# Substitutions in a minibinder against the toxin RelE

The target was RelE, the toxin of the RelE/RelB toxin-antitoxin system from Pseudomonadota.

Target sequence: MLTTITELPEYIKRADSLLTDFERRAVIDYLAEHPLAGDVMEGTGGIRKLRWGRGSKGKSGGVRVIYYYHDQRIPLYLLTMFGKGERANLSKADRNALSRLVSILVRTALEVNHG

Starting minibinder, 66 residues: MEEEEENFIKLITEANEAKEKAKRALRELLKEGADIRVVEFTVVFAGLEVRAYILVDDEEKKEARQ

Co-folded model of the target and the binder:
């Protein structure tokens, strides 16, 4: 089956800062195989958080990959990313903003794929 | 709605449309026996960027071989 994944602007900025190109692709490959691996964040309408270990070439410590996945009809959306030591959890305001973003993404994807 | 949000919606719309066209072309190439596992492309609009990936698994390659 064709799995589709889309990196959003904030994710791209964060990934360029936090990951090598190889690690960026490793995240893509992993989520293509395991789209449900991240834990659902309560109160977000299905946004998931995945702990991702970085390679040993640089700093120790992992990142948290924030993404949305519903099913194969809609792209898996990589929303943002932050370092493990940067913060443990998103604030309620952050979660609400991400939920609004997801609503836009889902509506827009269904309109294009409405066939 | 803010102009920034309108630009974002247009970016996502263009990316999704491009992705659907790419999926159609990819399916035809797979039927022809192409050994493609991933297609990656970037869409840029109004200074905003998304990167899209289409990944082929083994089941899709089987279906394309009829």
């Amino acid at each position: 089956m064709l799995t589709t994944i889309t990196e959003l602007p904030e994710y791209i900025k964060r990934a360029d800062s936090l990951l090598t190109d190889f690690e960026r692709r490793a995240v893509i490959d992993y989520l293509a195989e395991h789209p449900l691996a991240g834990d659902v964040m309560e109160g977000t309408g299905g946004i998931r958080k995945l702990r991702w270990g970085r390679g040993s070439k640089g700093k120790s410590g992992g990142v948290r990959v924030i993404y949305y996945y519903h099913d194969q009809r809609i792209p898996l959306y990589l929303l943002t990313m932050f370092g493990k030591g940067e913060r443990a959890n998103l604030s309620k305001a952050d979660r609400n903003a991400l939920s609004r973003l997801v609503s836009i993404l889902v509506r827009t994807a269904l309109e294009v794929n409405h066939g | 709605m803010e102009e920034e949000e309108e630009n974002f919606i247009k970016l996502i719309t263009e990316a999704n449309e491009a992705k659907e066209k790419a999926k159609r072309a990819l399916r035809e190439l797979l039927k022809e026996g192409a050994d493609i596992r991933v297609v990656e492309f970037t869409v840029v609009f109004a200074g905003l960027e998304v990167r899209a990936y289409i990944l082929v698994d083994d089941e899709e390659k089987k279906e394309a071989r009829q």

The site centered on RelE's N-terminal strand, L2 to E7, flanked by a helix bearing R24 to A32 and another bearing L101 to V112. The binder's second strand paired with that strand through backbone hydrogen bonds, while its first helix lay against the latter helix.

All structures and changes in binding were computational predictions, and none was checked by experiment. Each step modified the baseline, meaning the best design up to that point. Substitutions always refer to the binder.

## Step 1: E40D

E40, on the binder's first strand, only grazed RelE's R25. Shortening it to aspartate was predicted to be tolerated, with no gain, so the baseline stayed. D40 formed a salt bridge with R25, but such pairs often add little when water competes for the charges.

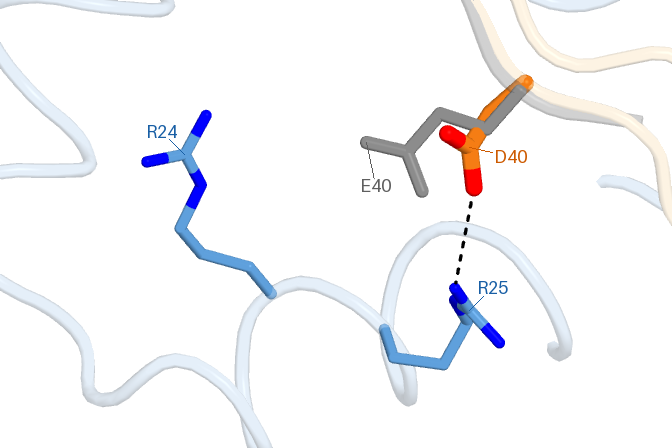
E40D near RelE's R24 and R25, with the old side chain gray, the new one orange and target residues blue. Only one of the repeated predictions is pictured each time, with dashes for its possible hydrogen bonds; only those that persist from model to model count as bonds in the text.

## Step 2: I12V/K23G/L55R

In the binder's first helix, I12 touched RelE's L105 and T108, and K23 touched its L2. Strand residue L55 lay against the target's T3, I5, I28 and A32. The variant was predicted to bind about as well as the baseline and was not kept. V12 retained its partners, G23 nearly lost L2, and R55 gave up some packing for a salt bridge with RelE's D29. Gains and losses may have cancelled.

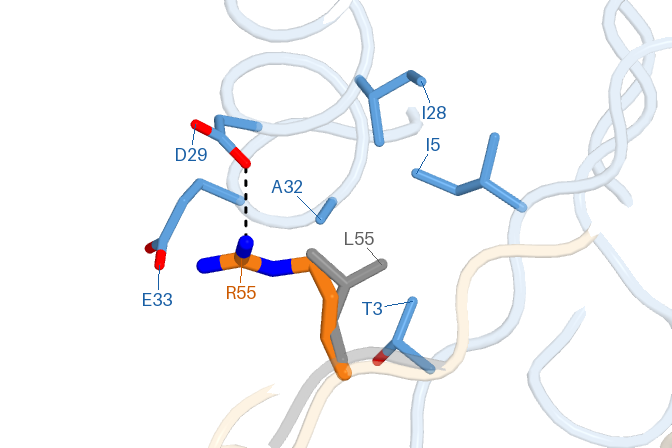
L55R with RelE's T3, I5, I28, D29, A32 and E33.

## Step 3: F8S/E49M/I54N

The binder's helical F8 nestled against RelE's L101, I104 and L105. On the pairing strand, E49 touched the target's I12, and I54 its L2 and T4. This combination was predicted to be severely damaging and was discarded. No reliable bound arrangement emerged, so new contacts could not be assigned. Replacing two hydrophobic side chains with polar ones plausibly removed important packing, though no single substitution could be blamed.

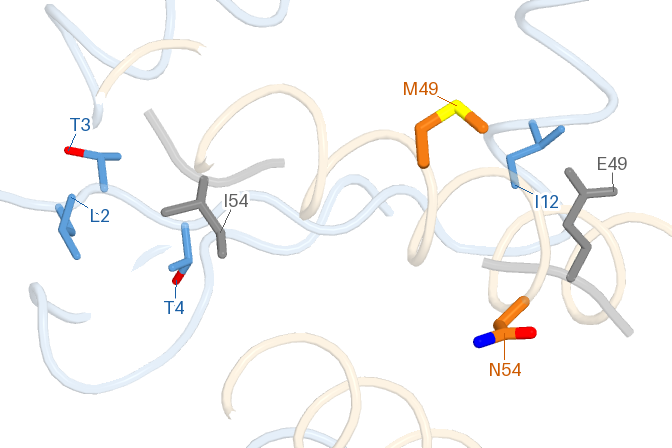
E49M and I54N laid onto the earlier design's pose, beside RelE's L2, T3, T4 and I12.

## Step 4: R51H

The binder's R51 paired its backbone with RelE's E7 and sat near the like-charged target residue R24. Histidine was expected to leave affinity about unchanged, and the baseline stood. H51 kept the pairing, added a hydrogen bond to E7 and reached RelE's I12. Binder residues E49 and Y53 lost some packing, perhaps offsetting this.

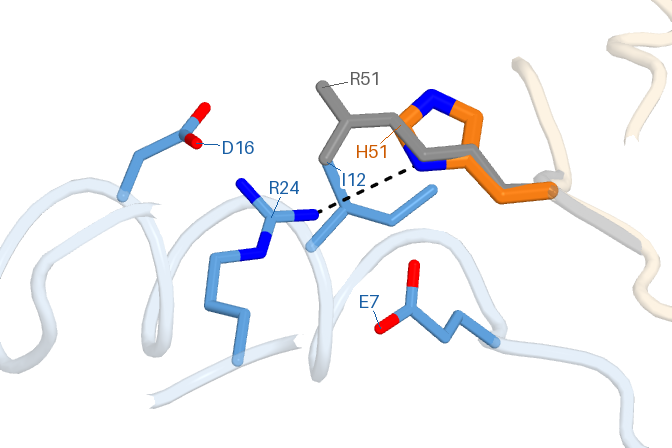
R51H with RelE's E7, I12, D16 and R24.

## Step 5: N16T/K19R/L55V

On the binder's first helix, N16 hydrogen-bonded to RelE's Y77 and touched V112, while K19 met the target's T4 and P75. Binder L55 spanned RelE's T3, I5, I28 and A32. These substitutions were predicted to be tolerated but were not adopted. T16 lost the hydrogen bond, R19 kept its partners, and V55 retained its backbone pairing but packed only against A32. The Y77 bond therefore seemed dispensable.

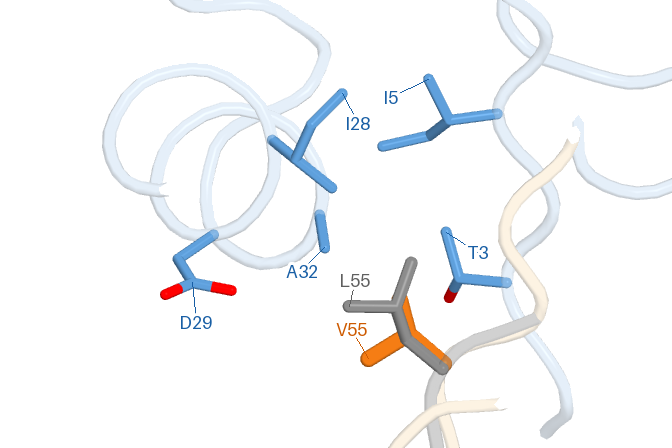
L55V with RelE's T3, I5, I28, D29 and A32.

## Step 6: E17K

The binder's helical E17 rested against RelE's V112. Reversing its charge made no appreciable difference to predicted binding, and glutamate stayed. K17 also touched V112, suggesting a contact made by the side chain's carbon stem regardless of charge.

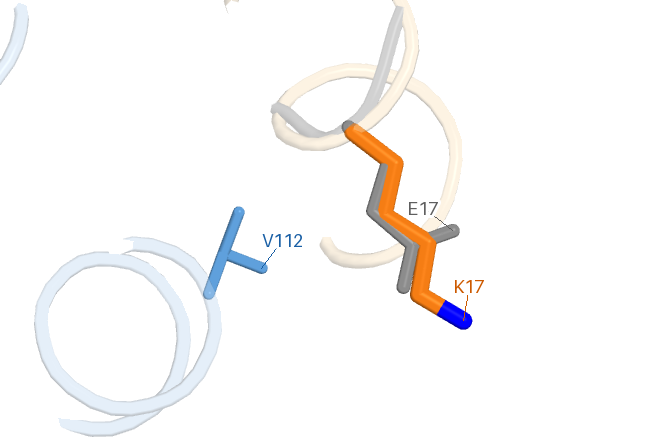
E17K beside RelE's V112.

## Step 7: R51K

The binder's R51 lay along RelE's E7, close to its R24. Lysine was predicted to be tolerated, leaving the baseline unchanged. K51 no longer packed against E7 but preserved the backbone bond and the positive charge near R24, which probably explained the similar result.

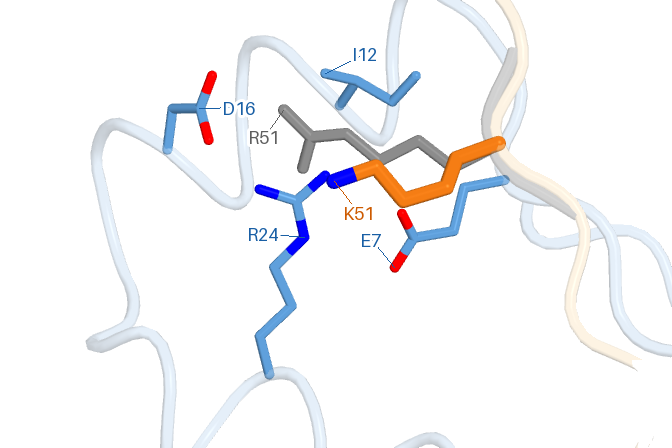
R51K with RelE's E7, I12, D16 and R24.

## Step 8: A52T

A52, midway along the binder's pairing strand, made only glancing contact with RelE's I5 and T6. Threonine was predicted to be advantageous, and this design became the baseline. T52 hydrogen-bonded to T6, although binder residues Y53 and I54 lost some packing. The new bond and threonine's preference for β-strands were both plausible reasons for the gain.

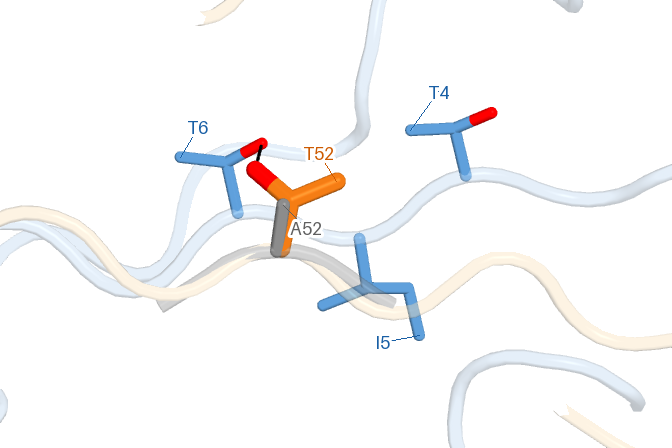
A52T opposite RelE's T4, I5 and T6.

## Step 9: T13N/D57L

The binder's helical T13 brushed RelE's T108 and V112, and its loop residue D57 touched the target's M1. The pair was expected to have little effect on affinity and was not carried forward. N13 remained peripheral. L57 made a backbone hydrogen bond with M1 and extended its packing to RelE's T3 and A32. The contacts did not explain why this brought no benefit.

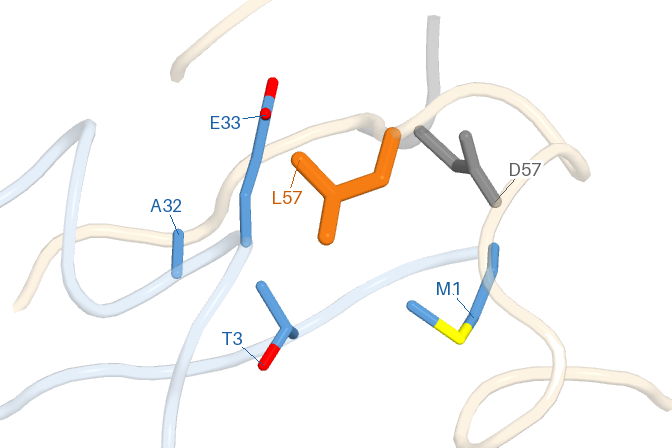
D57L with RelE's M1, T3, A32 and E33.

## Step 10: I54T

I54, on the binder's pairing strand, leaned against RelE's L2. The threonine variant was predicted to bind worse and was dropped. T54 still touched L2, but its smaller, more polar side chain probably made a poorer partner for leucine.

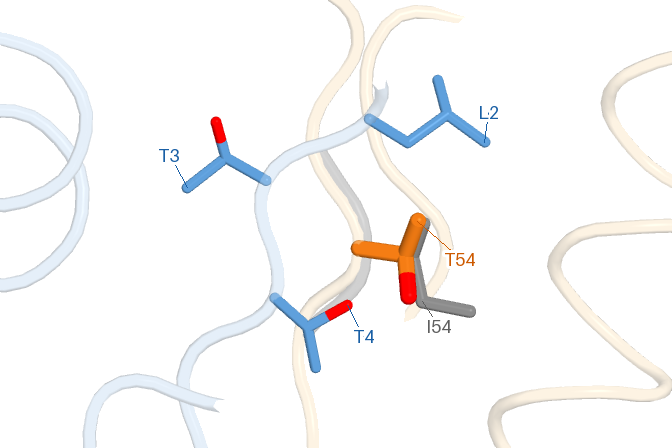
I54T opposite RelE's L2, T3 and T4.

## Step 11: E40D/E49D

The binder's E40 skimmed RelE's R25, and E49 touched the target's I12. Shortening both strand residues was predicted to be tolerated, without displacing the baseline. D40 had no lasting contact this time, D49 made only faint ones, and binder R51 lost a salt bridge with RelE's E7. Neither glutamate appeared essential.

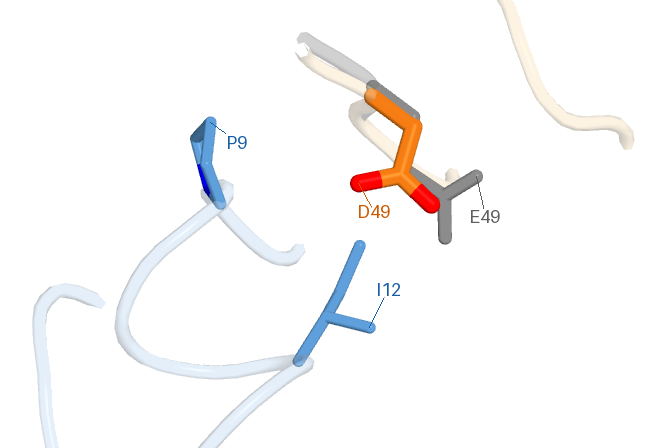
E49D near RelE's P9 and I12.

## Step 12: E20F/V50N/R51N

The binder's helical E20 grazed RelE's V112 and N113. On the pairing strand, V50 sat against the target's T6, L8 and P9, and R51 formed a salt bridge with its E7. Together the substitutions were expected to reduce affinity, so none was kept. F20 stayed marginal, N50 lost P9, and N51 replaced the salt bridge with a hydrogen bond. Because position 51 had accepted other residues, polarity at 50 was a reasonable but unproven suspect.

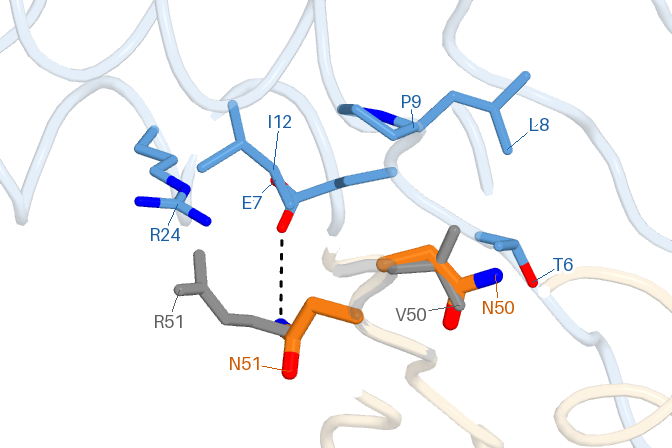
V50N and R51N with RelE's T6 to P9, I12 and R24.

## Step 13: V44G/L55F

V44, on the binder's first strand, had no persistent target contact, while L55 touched RelE's I5, I28 and A32. This variant was predicted to bind better and became the baseline. G44 stayed off the interface. F55 kept the backbone bond with RelE's T3 and lay against I28 and A32. Its broad ring may have covered that hydrophobic patch better, though the two substitutions were never separated.

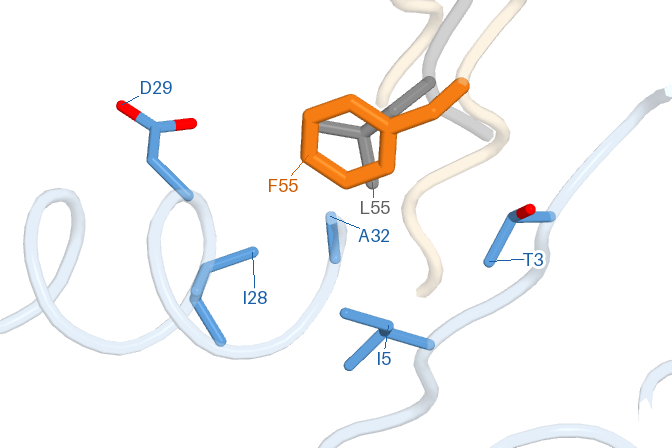
L55F with RelE's T3, I5, I28, D29 and A32.

## Step 14: E2S/N16L/E63K

E2 and E63, near the binder's ends, made no sustained contact. N16 hydrogen-bonded to RelE's Y77 and touched its A109 and V112. The combination was expected to enhance affinity, and all three entered the baseline. S2 and K63 remained uninvolved, while L16 lost the hydrogen bond and settled among the target's P75, T108, A109 and V112. Leucine likely suited this largely nonpolar surface, although the other changes, which made the binder less negative, could have contributed.

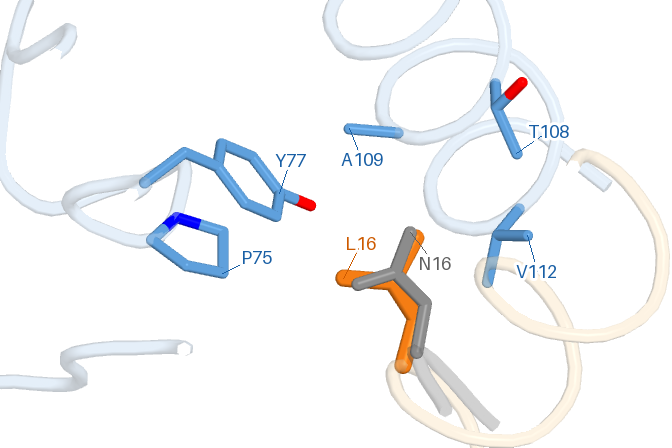
N16L among RelE's P75, Y77, T108, A109 and V112.

## Step 15: V50F/D57V

The binder's V50 touched RelE's T6, L8 and P9, and D57 hydrogen-bonded to the target's M1 through both backbone and side chain. The pair was predicted to be damaging and was set aside. F50 reached RelE's L105, but binder F8 lost contact with I104 and L105, suggesting crowding. V57 also lacked the side-chain hydrogen bond, so either substitution could have been responsible.

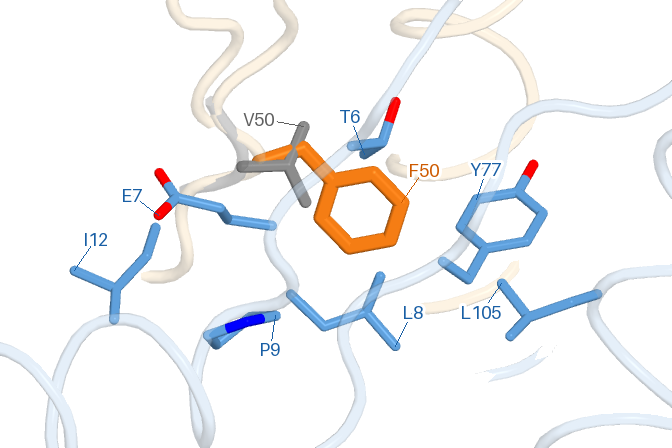
V50F with RelE's T6 to P9, I12, Y77 and L105.

## Step 16: E5P/D57E

The binder's helical E5 rested on RelE's I104, while D57 held the target's M1. Predicted binding became far worse, and the baseline stood. P5 lost its contact, and E57 left M1 for a hydrogen bond with RelE's T3. Proline, lacking a backbone NH, may have disturbed the helix, while the longer acid may have unfastened the end of the strand pairing.

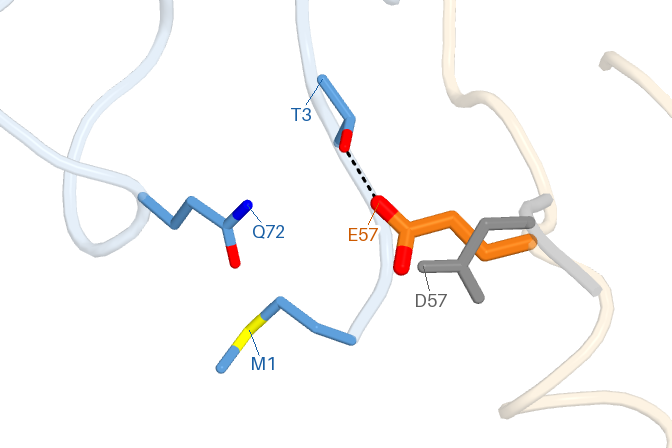
D57E with RelE's M1, T3 and Q72.

## Step 17: L26Y

L26, late in the binder's first helix, scarcely reached RelE's L2. Tyrosine was expected to reduce affinity and was not retained. Y26 made fuller contact with L2, so the contacts did not explain the loss. Its bulk may have fitted poorly among neighboring binder residues.

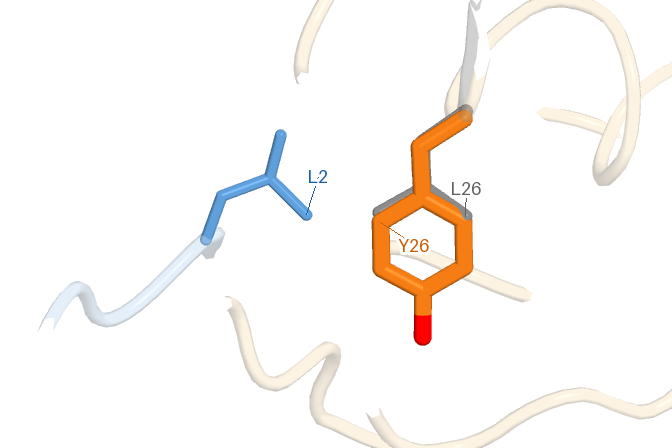
L26Y beside RelE's L2.

## Step 18: L26M/R51K/I54L

The binder's L26 grazed RelE's L2, I54 pressed against that same leucine, and R51 formed a salt bridge with the target's E7 and touched its I12. The variant was predicted to bind worse and was discarded. M26 gained contact with L2, but L54 shifted to RelE's T4, K51 lost the salt bridge and packing, and binder D57 lost its backbone pairing. Since R51K alone had been tolerated earlier, rearrangement around L2 seemed the likelier cause.

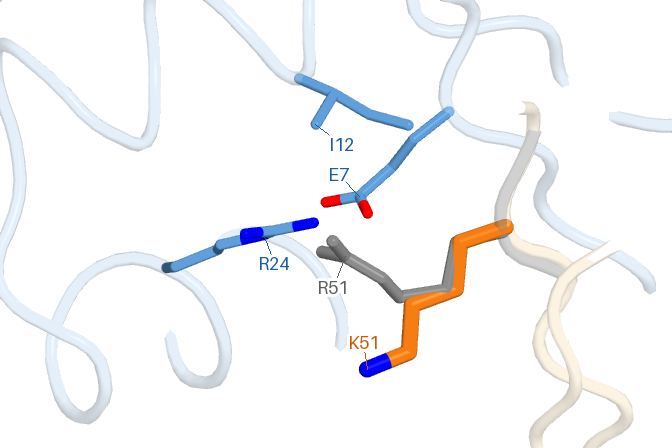
R51K with RelE's E7, I12 and R24.

## The resulting design

The best design came from step 14 and carried E2S/N16L/V44G/A52T/L55F/E63K. It was predicted to bind far better than the start, with a confidently modelled interface.

Final sequence: MSEEEENFIKLITEALEAKEKAKRALRELLKEGADIRVVEFTVGFAGLEVRTYIFVDDEEKKKARQ

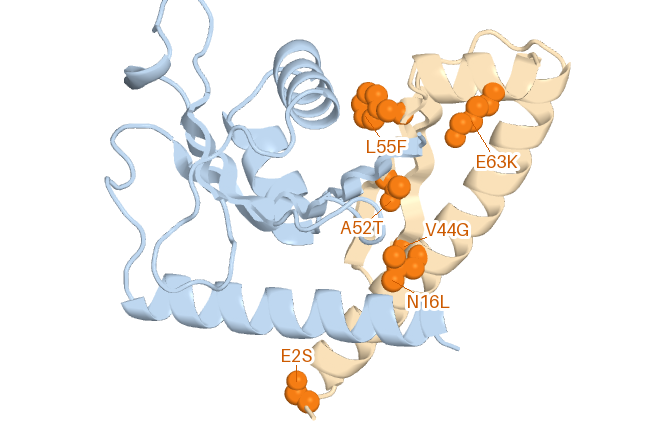
The final complex, with RelE pale blue, the binder pale orange and side chains that differ from the start as orange spheres.

## What RelE wants from a binder

The predictions favored a binder strand whose positions 51, 53, 55 and 57 paired backbones with RelE's E7, I5, T3 and M1. Along it, they favored compact, nonpolar valine at 50, a hydrogen-bonding threonine at 52 and isoleucine at 54 against the target's L2. An aromatic ring at 55, over RelE's I28 and A32, accompanied a predicted gain.

On the binder's first helix, the favored design placed hydrophobic residues at 8, 9, 12 and 16 along RelE's L101 to V112. The evidence for leucine at 16, like that for phenylalanine at 55, came from combined substitutions. Binder positions 17, 40 and 49 were more permissive, and adding salt bridges brought no evident benefit.

The predictions argued against threonine at binder position 54 and tyrosine at 26. Less directly, they also warned against a small polar residue at 8, polar or bulky residues at 50, proline at 5, and changes at 57 that release RelE's M1.